# Fitting an antibody to a putative pterin-4-alpha-carbinolamine dehydratase

A surface that mixes charged and nonpolar groups poses a double problem. Charges stripped of water need new partners, while hydrophobic patches need side chains of matching shape. Our target, a putative pterin-4-alpha-carbinolamine dehydratase from Teredinibacter turnerae, presents such a surface, built from helices and loops. The binder is an antibody Fv, a pair of heavy-chain and light-chain variable domains.

Target sequence: MPIEIPAAELATAHCEICGKGAQSLTAPEQAAMLKVLDGWRLESLPDTPAAFIKDFQFANFSDALNFVNELGVVAEQESHHPLLTLTWGRVTVSWWSHSIGSVHRNDAVMAAKTDAVYQQRFA

Starting design: VH: DVQLQESGPSLVKPSQTLSLTCSVTGDSITRRYWSWIRKFPGNRLEYMGYVFYDGYANYNPSLKSRISITRDTSKNQYYLDLNSVTTEDTATYYCANGAGEYWGQGTLVTVSA VL: DIVLTQSPATLSVTPGNSVSLSCRASQSVVPFLHWYQQKSHESPRLLIKAATTRESGIPSRFSGSGSGTDFTLSINSVETEDFGMYFCQQYLSSPTTFGGGTKLEIK

Structure prediction before any mutation:
């Protein structure tokens, strides 16, 4: 059976060291994670083969920038960093593990933490 | 309902390995992540580490050279091994799921000659 | 490691009165903070998740608030069953750490 960790529980975990030999999430694991990560999607991008991606909406540019800064603190604590696209009223957050060129459990953990930051101050 | 129960010795001699078992019922250990926490005399809590659904373990750096957290999915159990114990390892040991929603009752382990 | 300082160490209250318990972090941990209750000879019980979210089954008299480094657990109209230890826990940074606890006791 695929994993069924609630997003709130994922948000309590921490990133592991992810070397080149680490295993990416299998297709069943990716599907299971998307089921619990509300509003996230899995896409291939021109500069990455696969990433968990979500768009976040804000009332103005200042709130969007504040969200980026708060997420940045979390990323530094976990030593795992997203691609962020910031524009007026919107941030696109993309998580993947560069060392393996795909998504890893770290990326699901960070997606859950991203949602926690958003829900606390910006939802 | 998810239930957790610690088992193992209540008395361990210094320099030996402390080994505890957490038996989980009401859920599969392959579906969550599972932690060990201990409470010292004087009410200080210490997060020891966890094992993730795929068997990967994360440890408190203060324990990294002495701790091992493993699992047996066929028995739906996960384990704590703490090597080279001293009297300072005397504590009540708890197993819990990662989110801290479900806790075992705790087991007091005394390290004494 | 992130240090959580809980104050007061002991808080005496007459049932029916309201109290606030403080948890101060050595750096901002918002929203990654839980509150637990632990009564004598019992396991910790999760009360508040992510600083403000009450766990299912927890009475509405419990609430969590705070931002940055300063967090508060509030108990409106304390009941006799509420006496015991209260701990905060941060999970922003590894290792996860706990506060030293506040003992809530009858006045």
């Amino acid at each position: 059976m695929p994993i069924e960790i609630p997003a709130a529980e994922l948000a309590t975990a921490h990133c592991e060291i992810c070397g080149k030999g680490a295993q990416s999430l299998t297709a069943p694991e990716q599907a299971a994670m998307l089921k619990v990560l509300d509003g996230w999607r899995l896409e291939s991008l021109p500069d990455t083969p696969a990433a968990f991606i979500k768009d976040f909406q804000f009332a103005n540019f200042s709130d969007a920038l504040n969200f980026v800064n708060e997420l940045g603190v979390v990323a530094e604590q976990e030593s795992h960093h997203p691609l962020l696209t910031l524009t007026w009223g919107r941030v696109t957050v993309s998580w993947w593990s560069h060392s393996i060129g795909s998504v890893h459990r770290n990326d699901a953990v960070m997606a859950a933490k991203t949602d926690a930051v958003y829900q606390q101050r910006f939802a | 309902d998810v239930q957790l129960q610690e088992s193992g010795p209540s008395l361990v001699k210094p320099s030996q390995t402390l080994s505890l078992t957490c038996s989980v019922t009401g859920d599969s250990i392959t579906r969550r992540y599972w932690s060990w926490i201990r409470k010292f005399p004087g009410n200080r809590l210490e997060y020891m580490g966890y094992v993730f659904y795929d068997g990967y373990a994360n440890y408190n750096p203060s324990l990294k050279s002495r701790i091992s957290i493993t699992r047996d999915t066929s028995k739906n159990q996960y384990y704590l091994d703490l090597n080279s114990v001293t009297t300072e390892d005397t504590a009540t040991y708890y197993c819990a799921n990662g989110a801290g929603e479900y806790w075992g009752q705790g087991t007091l382990v005394t390290v004494s000659a | 490691d992130i240090v959580l300082t809980q104050s007061p160490a002991t808080l005496s209250v007459t049932p029916g009165n309201s109290v606030s318990l403080s948890c101060r972090a050595s750096q901002s941990v918002v929203p990654f903070l839980h509150w637990y209750q632990q009564k004598s000879h019992e396991s910790p019980r999760l009360l508040i998740k992510a600083a403000t979210t009450r766990e299912s089954g927890i009475p509405s008299r419990f609430s969590g608030s705070g931002s940055g480094t300063d967090f508060t657990l509030s108990i409106n109209s304390v009941e006799t069953e509420d006496f015991g230890m209260y701990f905060c826990q941060q999970y922003l940074s590894s290792p996860t750490t706990f506060g030293g606890g506040t003992k809530l006791e009858i006045k």

All structures and binding effects described here are computed, and none has been measured. Each step mutates the running best and is compared with it. Numbering is sequential along each chain and follows no antibody convention.

## The light-chain edge and the heavy-chain loops

Step 1 combines light-chain Ala51→Ser and Thr52→His in CDR-L2, and the pair is predicted to be harmless, though no help. Ala51 has no steady target contact, and Thr52 only grazes target Gln120. Both replacements hydrogen-bond to that glutamine, while heavy-chain Gly98 loses its backbone bond to target Thr12. New hydrogen bonds may gain little when water already satisfies the same groups. The starting design remains the running best.

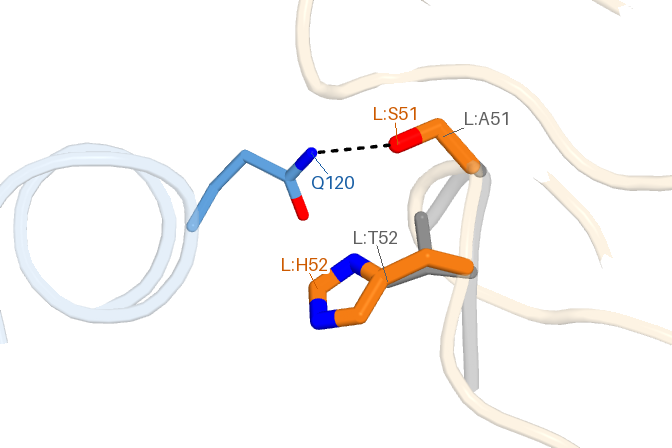
Light-chain Ala51→Ser and Thr52→His near target Gln120, with old side chains in gray, new ones in orange and target residues in blue. These views use one predicted model apiece and draw its polar contacts as dashes; the text counts only contacts that most of the models share.

Step 2, heavy-chain Arg32→Asn in CDR-H1, is predicted to diminish binding sharply. The arginine lies against target Glu9 and forms a salt bridge with it. The variant yields no reliable bound structure, so its contacts cannot be read. A short, neutral amide probably cannot replace the positive charge, particularly with heavy-chain Glu101 also close to Glu9. Arg32 stays.

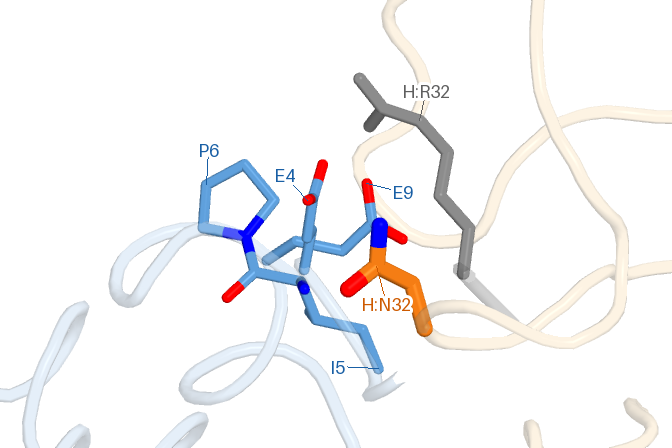
Heavy-chain Arg32→Asn, laid onto the earlier design's pose, with target Glu4, Ile5, Pro6 and Glu9.

In step 3, heavy-chain Tyr33→Leu in CDR-H1 and Tyr56→Asp in CDR-H2 give a better predicted binder. Leu33 keeps the backbone hydrogen bond to target Glu9 and the contact with Ala13, but gives up tyrosine's hydrogen bonds to Thr12 and Ala13. Tyr56 rests against target Glu16 and Arg105, whereas Asp56 only brushes Arg105.

Nearby, heavy-chain Gly98 gains a backbone bond to Glu9, and heavy-chain Arg31 trades its salt bridge with target Glu4 for a bond to that residue's backbone. Smaller side chains may let the loops settle differently, but neither mutation can be credited alone. Both are carried forward in the new running best.

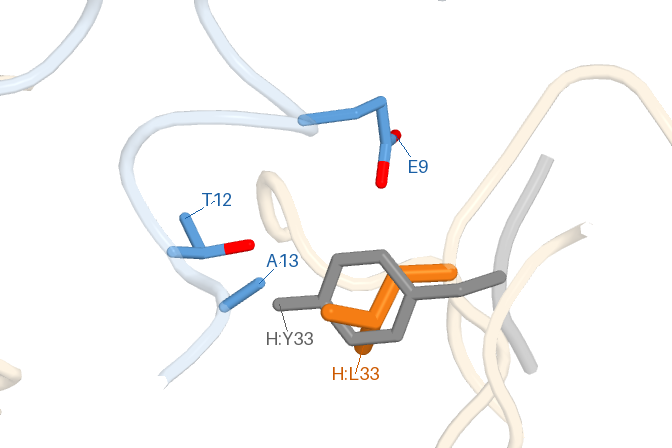
Heavy-chain Tyr33→Leu with target Glu9, Thr12 and Ala13.

Step 4 introduces light-chain Val30→Tyr in CDR-L1, and the calculation neither favors nor disfavors it. Valine makes only glancing contact with target Gln120. Tyrosine reaches Gln120 and Arg121 and hydrogen-bonds to the Gln120 backbone. There appears to be room for a ring in this arrangement, but the added contacts bring no net benefit, and Val30 is retained.

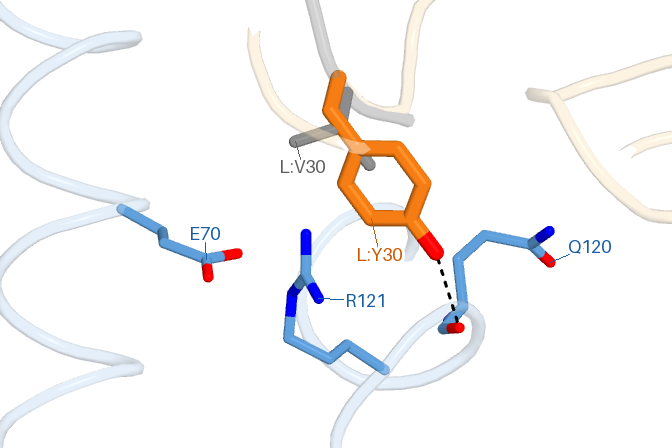
Light-chain Val30→Tyr with target Glu70, Gln120 and Arg121.

## Around target Glu9, Thr12 and His14

Heavy-chain Asn97→His and Ala99→Phe, both in CDR-H3, make up step 5 and produce a much poorer predicted binder. In the running best, the Asn97 side chain and the backbones of Gly98 and Ala99 all hydrogen-bond to target Glu9. The variant loses all of these bonds. His97 hardly reaches Glu9, although Phe99 keeps alanine's contact with target Ala8 and adds Thr12. Bulky rings probably disrupt a close polar fit, but we cannot tell which matters more. Neither is kept.

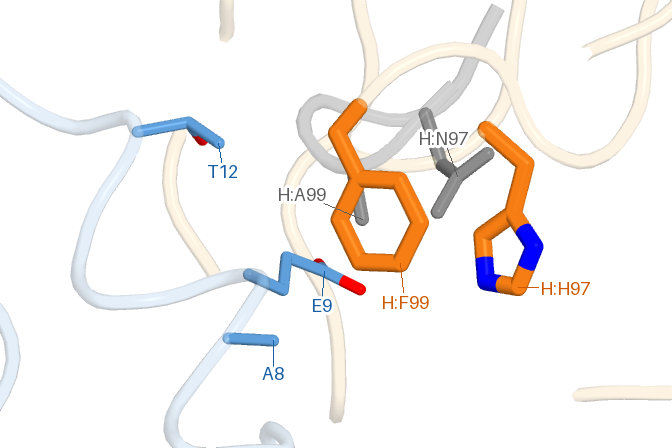
Heavy-chain Asn97→His and Ala99→Phe with target Ala8, Glu9 and Thr12.

For step 6, light-chain Tyr91→Phe in CDR-L3, predicted binding is essentially unchanged. Tyrosine sits against target Ala11 and Thr12, and phenylalanine keeps the Thr12 contact. The hydroxyl that is removed makes no hydrogen bond to the target, which may be why it is dispensable. With nothing gained, Tyr91 stays.

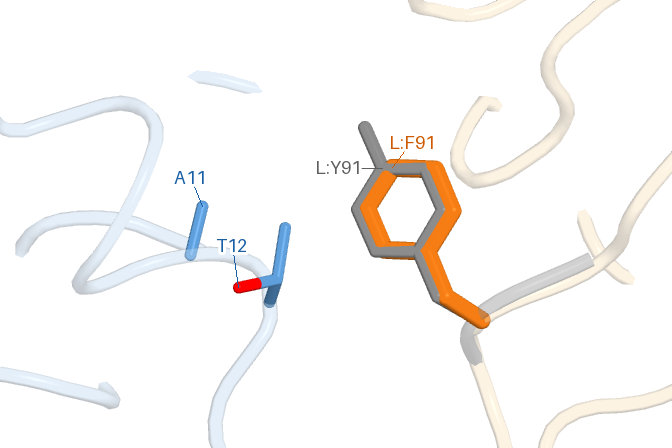
Light-chain Tyr91→Phe with target Ala11 and Thr12.

Step 7 pairs heavy-chain Arg31→Leu in CDR-H1 with light-chain Ser94→Pro in CDR-L3, a combination predicted to be harmful. Arg31 touches target Ile3 and Pro6 and hydrogen-bonds to the Glu4 backbone, whereas leucine contacts only Pro2. Proline, like serine, lies against target His14. The lost arginine contacts are a plausible cause, but proline also constrains its loop, and the two effects are not separated. Both mutations are dropped.

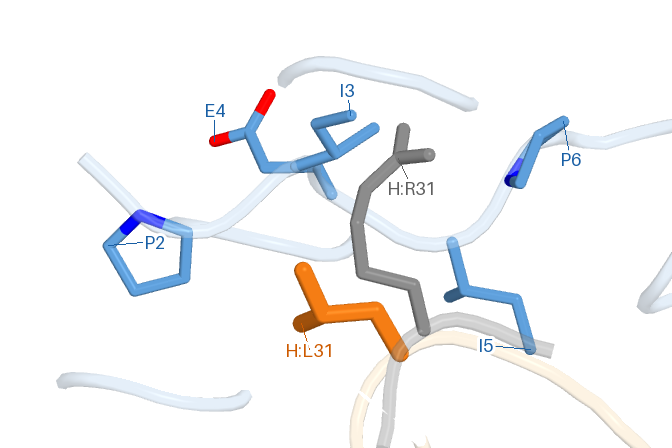
Heavy-chain Arg31→Leu with target Pro2, Ile3, Glu4, Ile5 and Pro6.

In step 8, heavy-chain Tyr50→Leu in CDR-H2 and light-chain Ser94→Asn together are predicted to be harmless. Tyr50 hydrogen-bonds to the backbone of target His14, which leucine's side chain cannot do, and Leu50 merely skims Ala13. Asn94 maintains the contact with His14. Heavy-chain Leu33 shifts from target Ala13 toward Ile5 and Glu9, so repacking may offset the lost bond. The running best is unchanged.

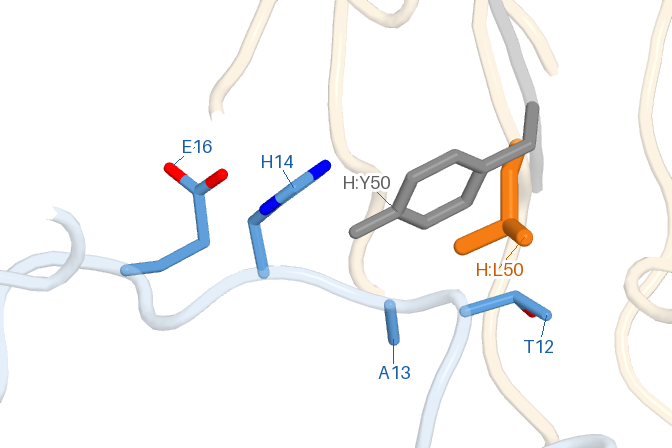
Heavy-chain Tyr50→Leu with target Thr12, Ala13, His14 and Glu16.

## The helical face and the loop beside target Arg105

Step 9, light-chain Pro31→Leu in CDR-L1, is predicted to boost binding. Both residues contact target Ala116, Val117 and Gln120, so the visible changes lie elsewhere. Light-chain Val30 now rests against target Glu70 and Val73, and Ser67 in the light-chain framework hydrogen-bonds to target Arg121. Leucine suits this partly nonpolar helical face, and removing proline's backbone constraint may let the loop seat itself better. Leu31 joins the running best.

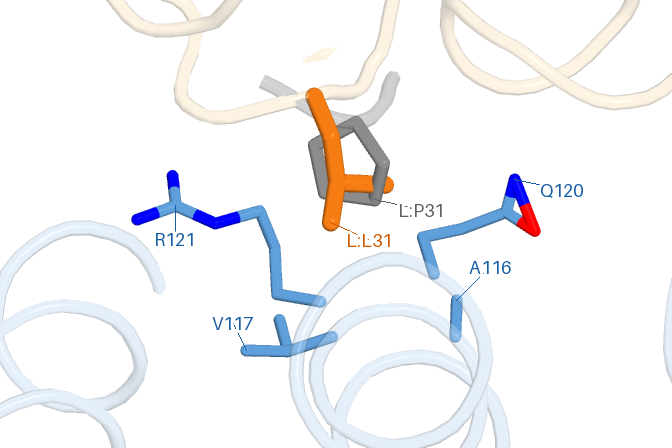
Light-chain Pro31→Leu with target Ala116, Val117, Gln120 and Arg121.

Step 10 makes heavy-chain Phe52→Leu and Asp56→Arg in CDR-H2, with no clear effect on predicted binding. Phe52 touches target Leu10, Ala13, Arg105 and Val109, and leucine retains only Arg105. Asp56, which now forms a salt bridge with Arg105, also sits near the like charge of target Glu16. Arginine reverses this, pairing with Glu16 while approaching Arg105. Attraction and repulsion seem simply to change places, and neither mutation is adopted.

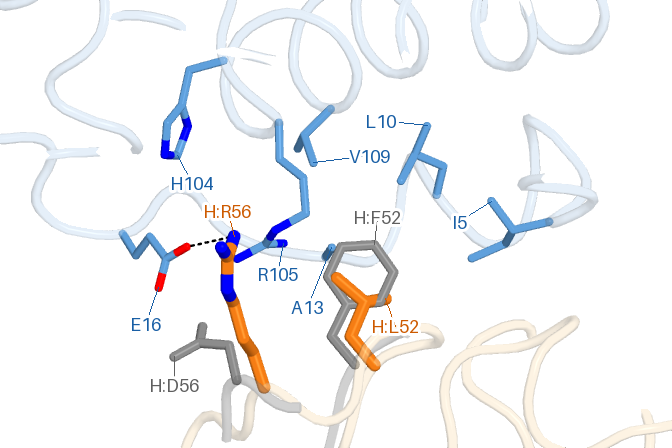
Heavy-chain Phe52→Leu and Asp56→Arg with target Ile5, Leu10, Ala13, Glu16, His104, Arg105 and Val109.

Taken alone in step 11, heavy-chain Asp56→Arg is predicted to be harmless. The salt bridge again moves from target Arg105 to Glu16, this time without a close approach of like charges at position 56. Because the target offers both signs of charge here, either residue can apparently find a partner. Asp56 remains.

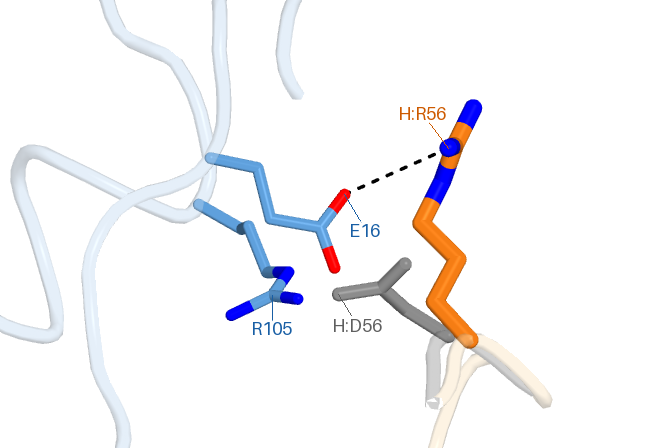
Heavy-chain Asp56→Arg with target Glu16 and Arg105.

Step 12 isolates heavy-chain Phe52→Leu, and the calculation is again indifferent. Leucine keeps contact with target Arg105 but loses Leu10, Ala13 and Val109. Meanwhile heavy-chain Arg31 regains its salt bridge with target Glu4, which may compensate. The ring's broad contact looks less essential than its extent suggests, though Phe52 is retained.

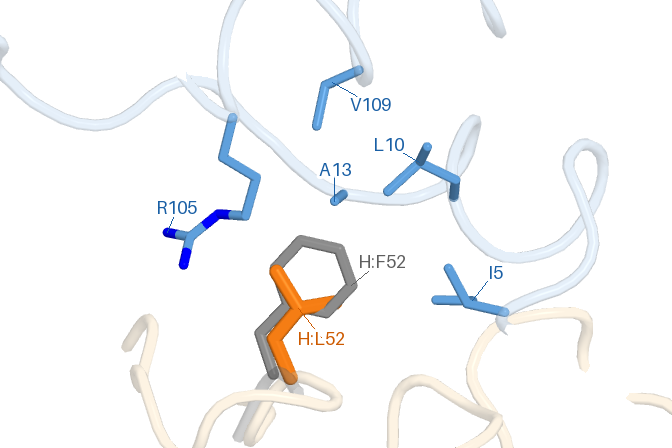
Heavy-chain Phe52→Leu with target Ile5, Leu10, Ala13, Arg105 and Val109.

## The light chain against the target's helices

Step 13 repeats light-chain Val30→Tyr, now beside Leu31, and the calculation strongly disfavors it. Tyrosine contacts target Glu70 and Val73, just as valine does. However, light-chain Leu31 loses target Ala116 and Val117, and light-chain Ser67 loses its bond to Arg121. In step 4 the ring could lie toward Gln120, but here it seems to wedge the loop away from the target. Tolerance of a mutation can depend on its neighbors. Val30 stays.

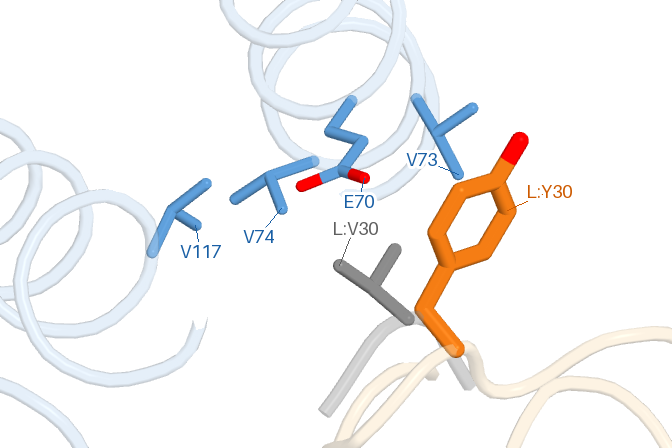
Light-chain Val30→Tyr with target Glu70, Val73, Val74 and Val117.

Light-chain Ala50→Ser in CDR-L2 accompanies Tyr91→Phe in step 14, and the variant is neither a better nor a poorer predicted binder. Serine touches target Gln120 as alanine does, and phenylalanine preserves tyrosine's contact with Thr12. Light-chain Leu31 loses Ala116 but holds Val117. Neither the added hydroxyl nor the removed one bonds to the target, which fits the neutral result. Neither mutation is carried forward.

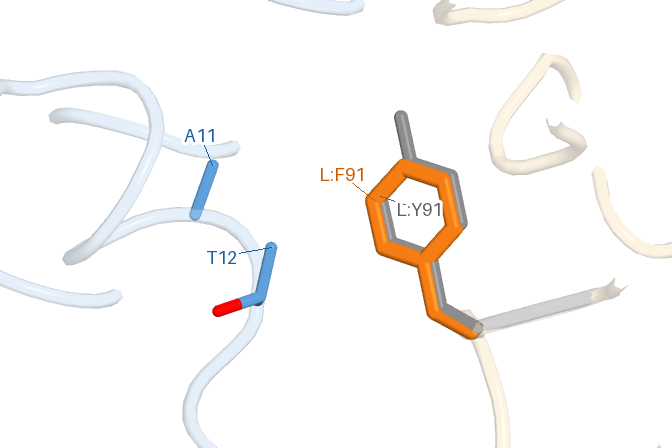
Light-chain Tyr91→Phe with target Ala11 and Thr12.

Step 15, light-chain Val30→Arg, is predicted to be very harmful. Arginine keeps valine's contacts with target Glu70 and Val73 and adds a salt bridge to Glu70. Yet light-chain Leu31 again leaves Ala116 and Val117, now touching target Arg121. Two chemically different large residues thus displace the same neighbor, suggesting that size is the problem and that a salt bridge cannot repay the lost fit. The running best keeps valine.

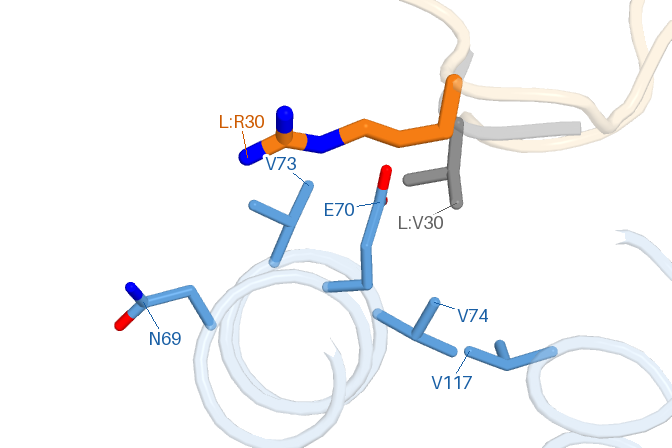
Light-chain Val30→Arg with target Asn69, Glu70, Val73, Val74 and Val117.

## Heavy-chain partners of target Glu9 and His14

With heavy-chain Arg32→Trp, step 16 gives a far poorer predicted binder. Tryptophan still lies against target Glu9 but cannot form arginine's salt bridge. Since both a small neutral residue and a large one are strongly disfavored here, positive charge is probably what the position needs. Arg32 is kept.

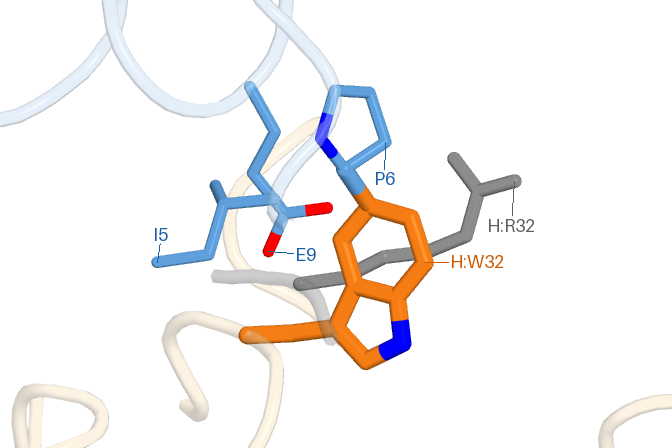
Heavy-chain Arg32→Trp with target Ile5, Pro6 and Glu9.

In step 17, heavy-chain Tyr50→Ile is predicted to diminish binding. The hydrogen bond to the target His14 backbone disappears, and isoleucine scarcely touches Thr12. Leucine loses the same bond harmlessly in step 8, so that loss is not a full explanation. Isoleucine's branching near the backbone could matter, as could the accompanying Asn94 or the different running best in that step. The contacts do not settle it, and Tyr50 remains.

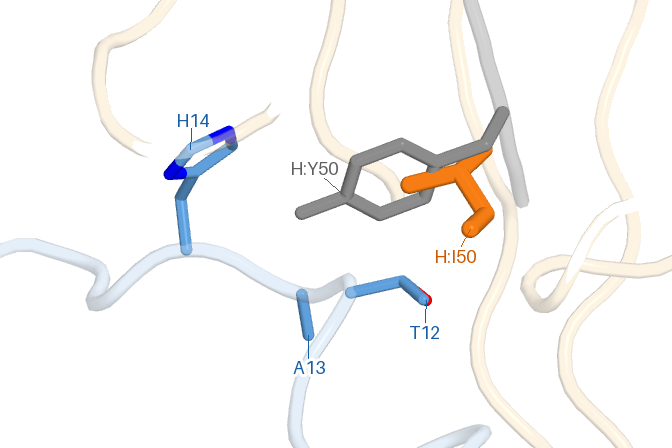
Heavy-chain Tyr50→Ile with target Thr12, Ala13 and His14.

## What this target wants

The overall best design comes from step 9 and carries heavy-chain Tyr33→Leu and Tyr56→Asp with light-chain Pro31→Leu. It is a far better predicted binder than the starting design, and its interface is modelled with confidence.

Final design: VH: DVQLQESGPSLVKPSQTLSLTCSVTGDSITRRLWSWIRKFPGNRLEYMGYVFYDGDANYNPSLKSRISITRDTSKNQYYLDLNSVTTEDTATYYCANGAGEYWGQGTLVTVSA VL: DIVLTQSPATLSVTPGNSVSLSCRASQSVVLFLHWYQQKSHESPRLLIKAATTRESGIPSRFSGSGSGTDFTLSINSVETEDFGMYFCQQYLSSPTTFGGGTKLEIK

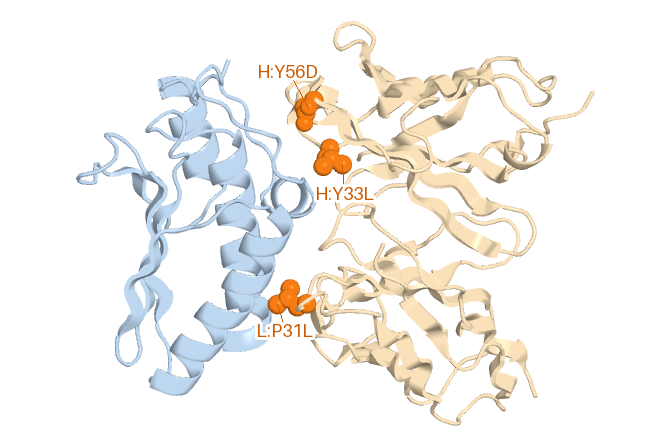
The whole final complex, with the target in pale blue, the binder in pale orange and side chains that differ from the start as orange spheres.

Around target Glu9, the predictions favor a positive charge and a compact hydrogen-bonding loop, supplied by heavy-chain Arg32 and by Asn97, Gly98 and Ala99. Heavy-chain Leu33 and Asp56 are favored as a pair over the original tyrosines, although position 56 also accepts arginine, and position 52 accepts phenylalanine or leucine. Heavy-chain Arg31 and Tyr50, which bond to the target backbone, are worth retaining on less decisive evidence.

On the helical face, the predictions favor leucine at light-chain position 31 against target Ala116 and Val117, with a small valine at position 30 beside Glu70 and Val73. Light-chain Phe32, Leu92 and Ser93 also contact these helices but are untested. Light-chain position 91 takes tyrosine or phenylalanine, and extra hydrogen bonds to target Gln120 bring no predicted gain.

The calculations argue most strongly against neutral replacements for heavy-chain Arg32, bulky rings at heavy-chain positions 97 and 99 together, and large side chains at light-chain position 30 beside Leu31. Here, a new contact is worth little if it pulls neighboring residues away from their partners.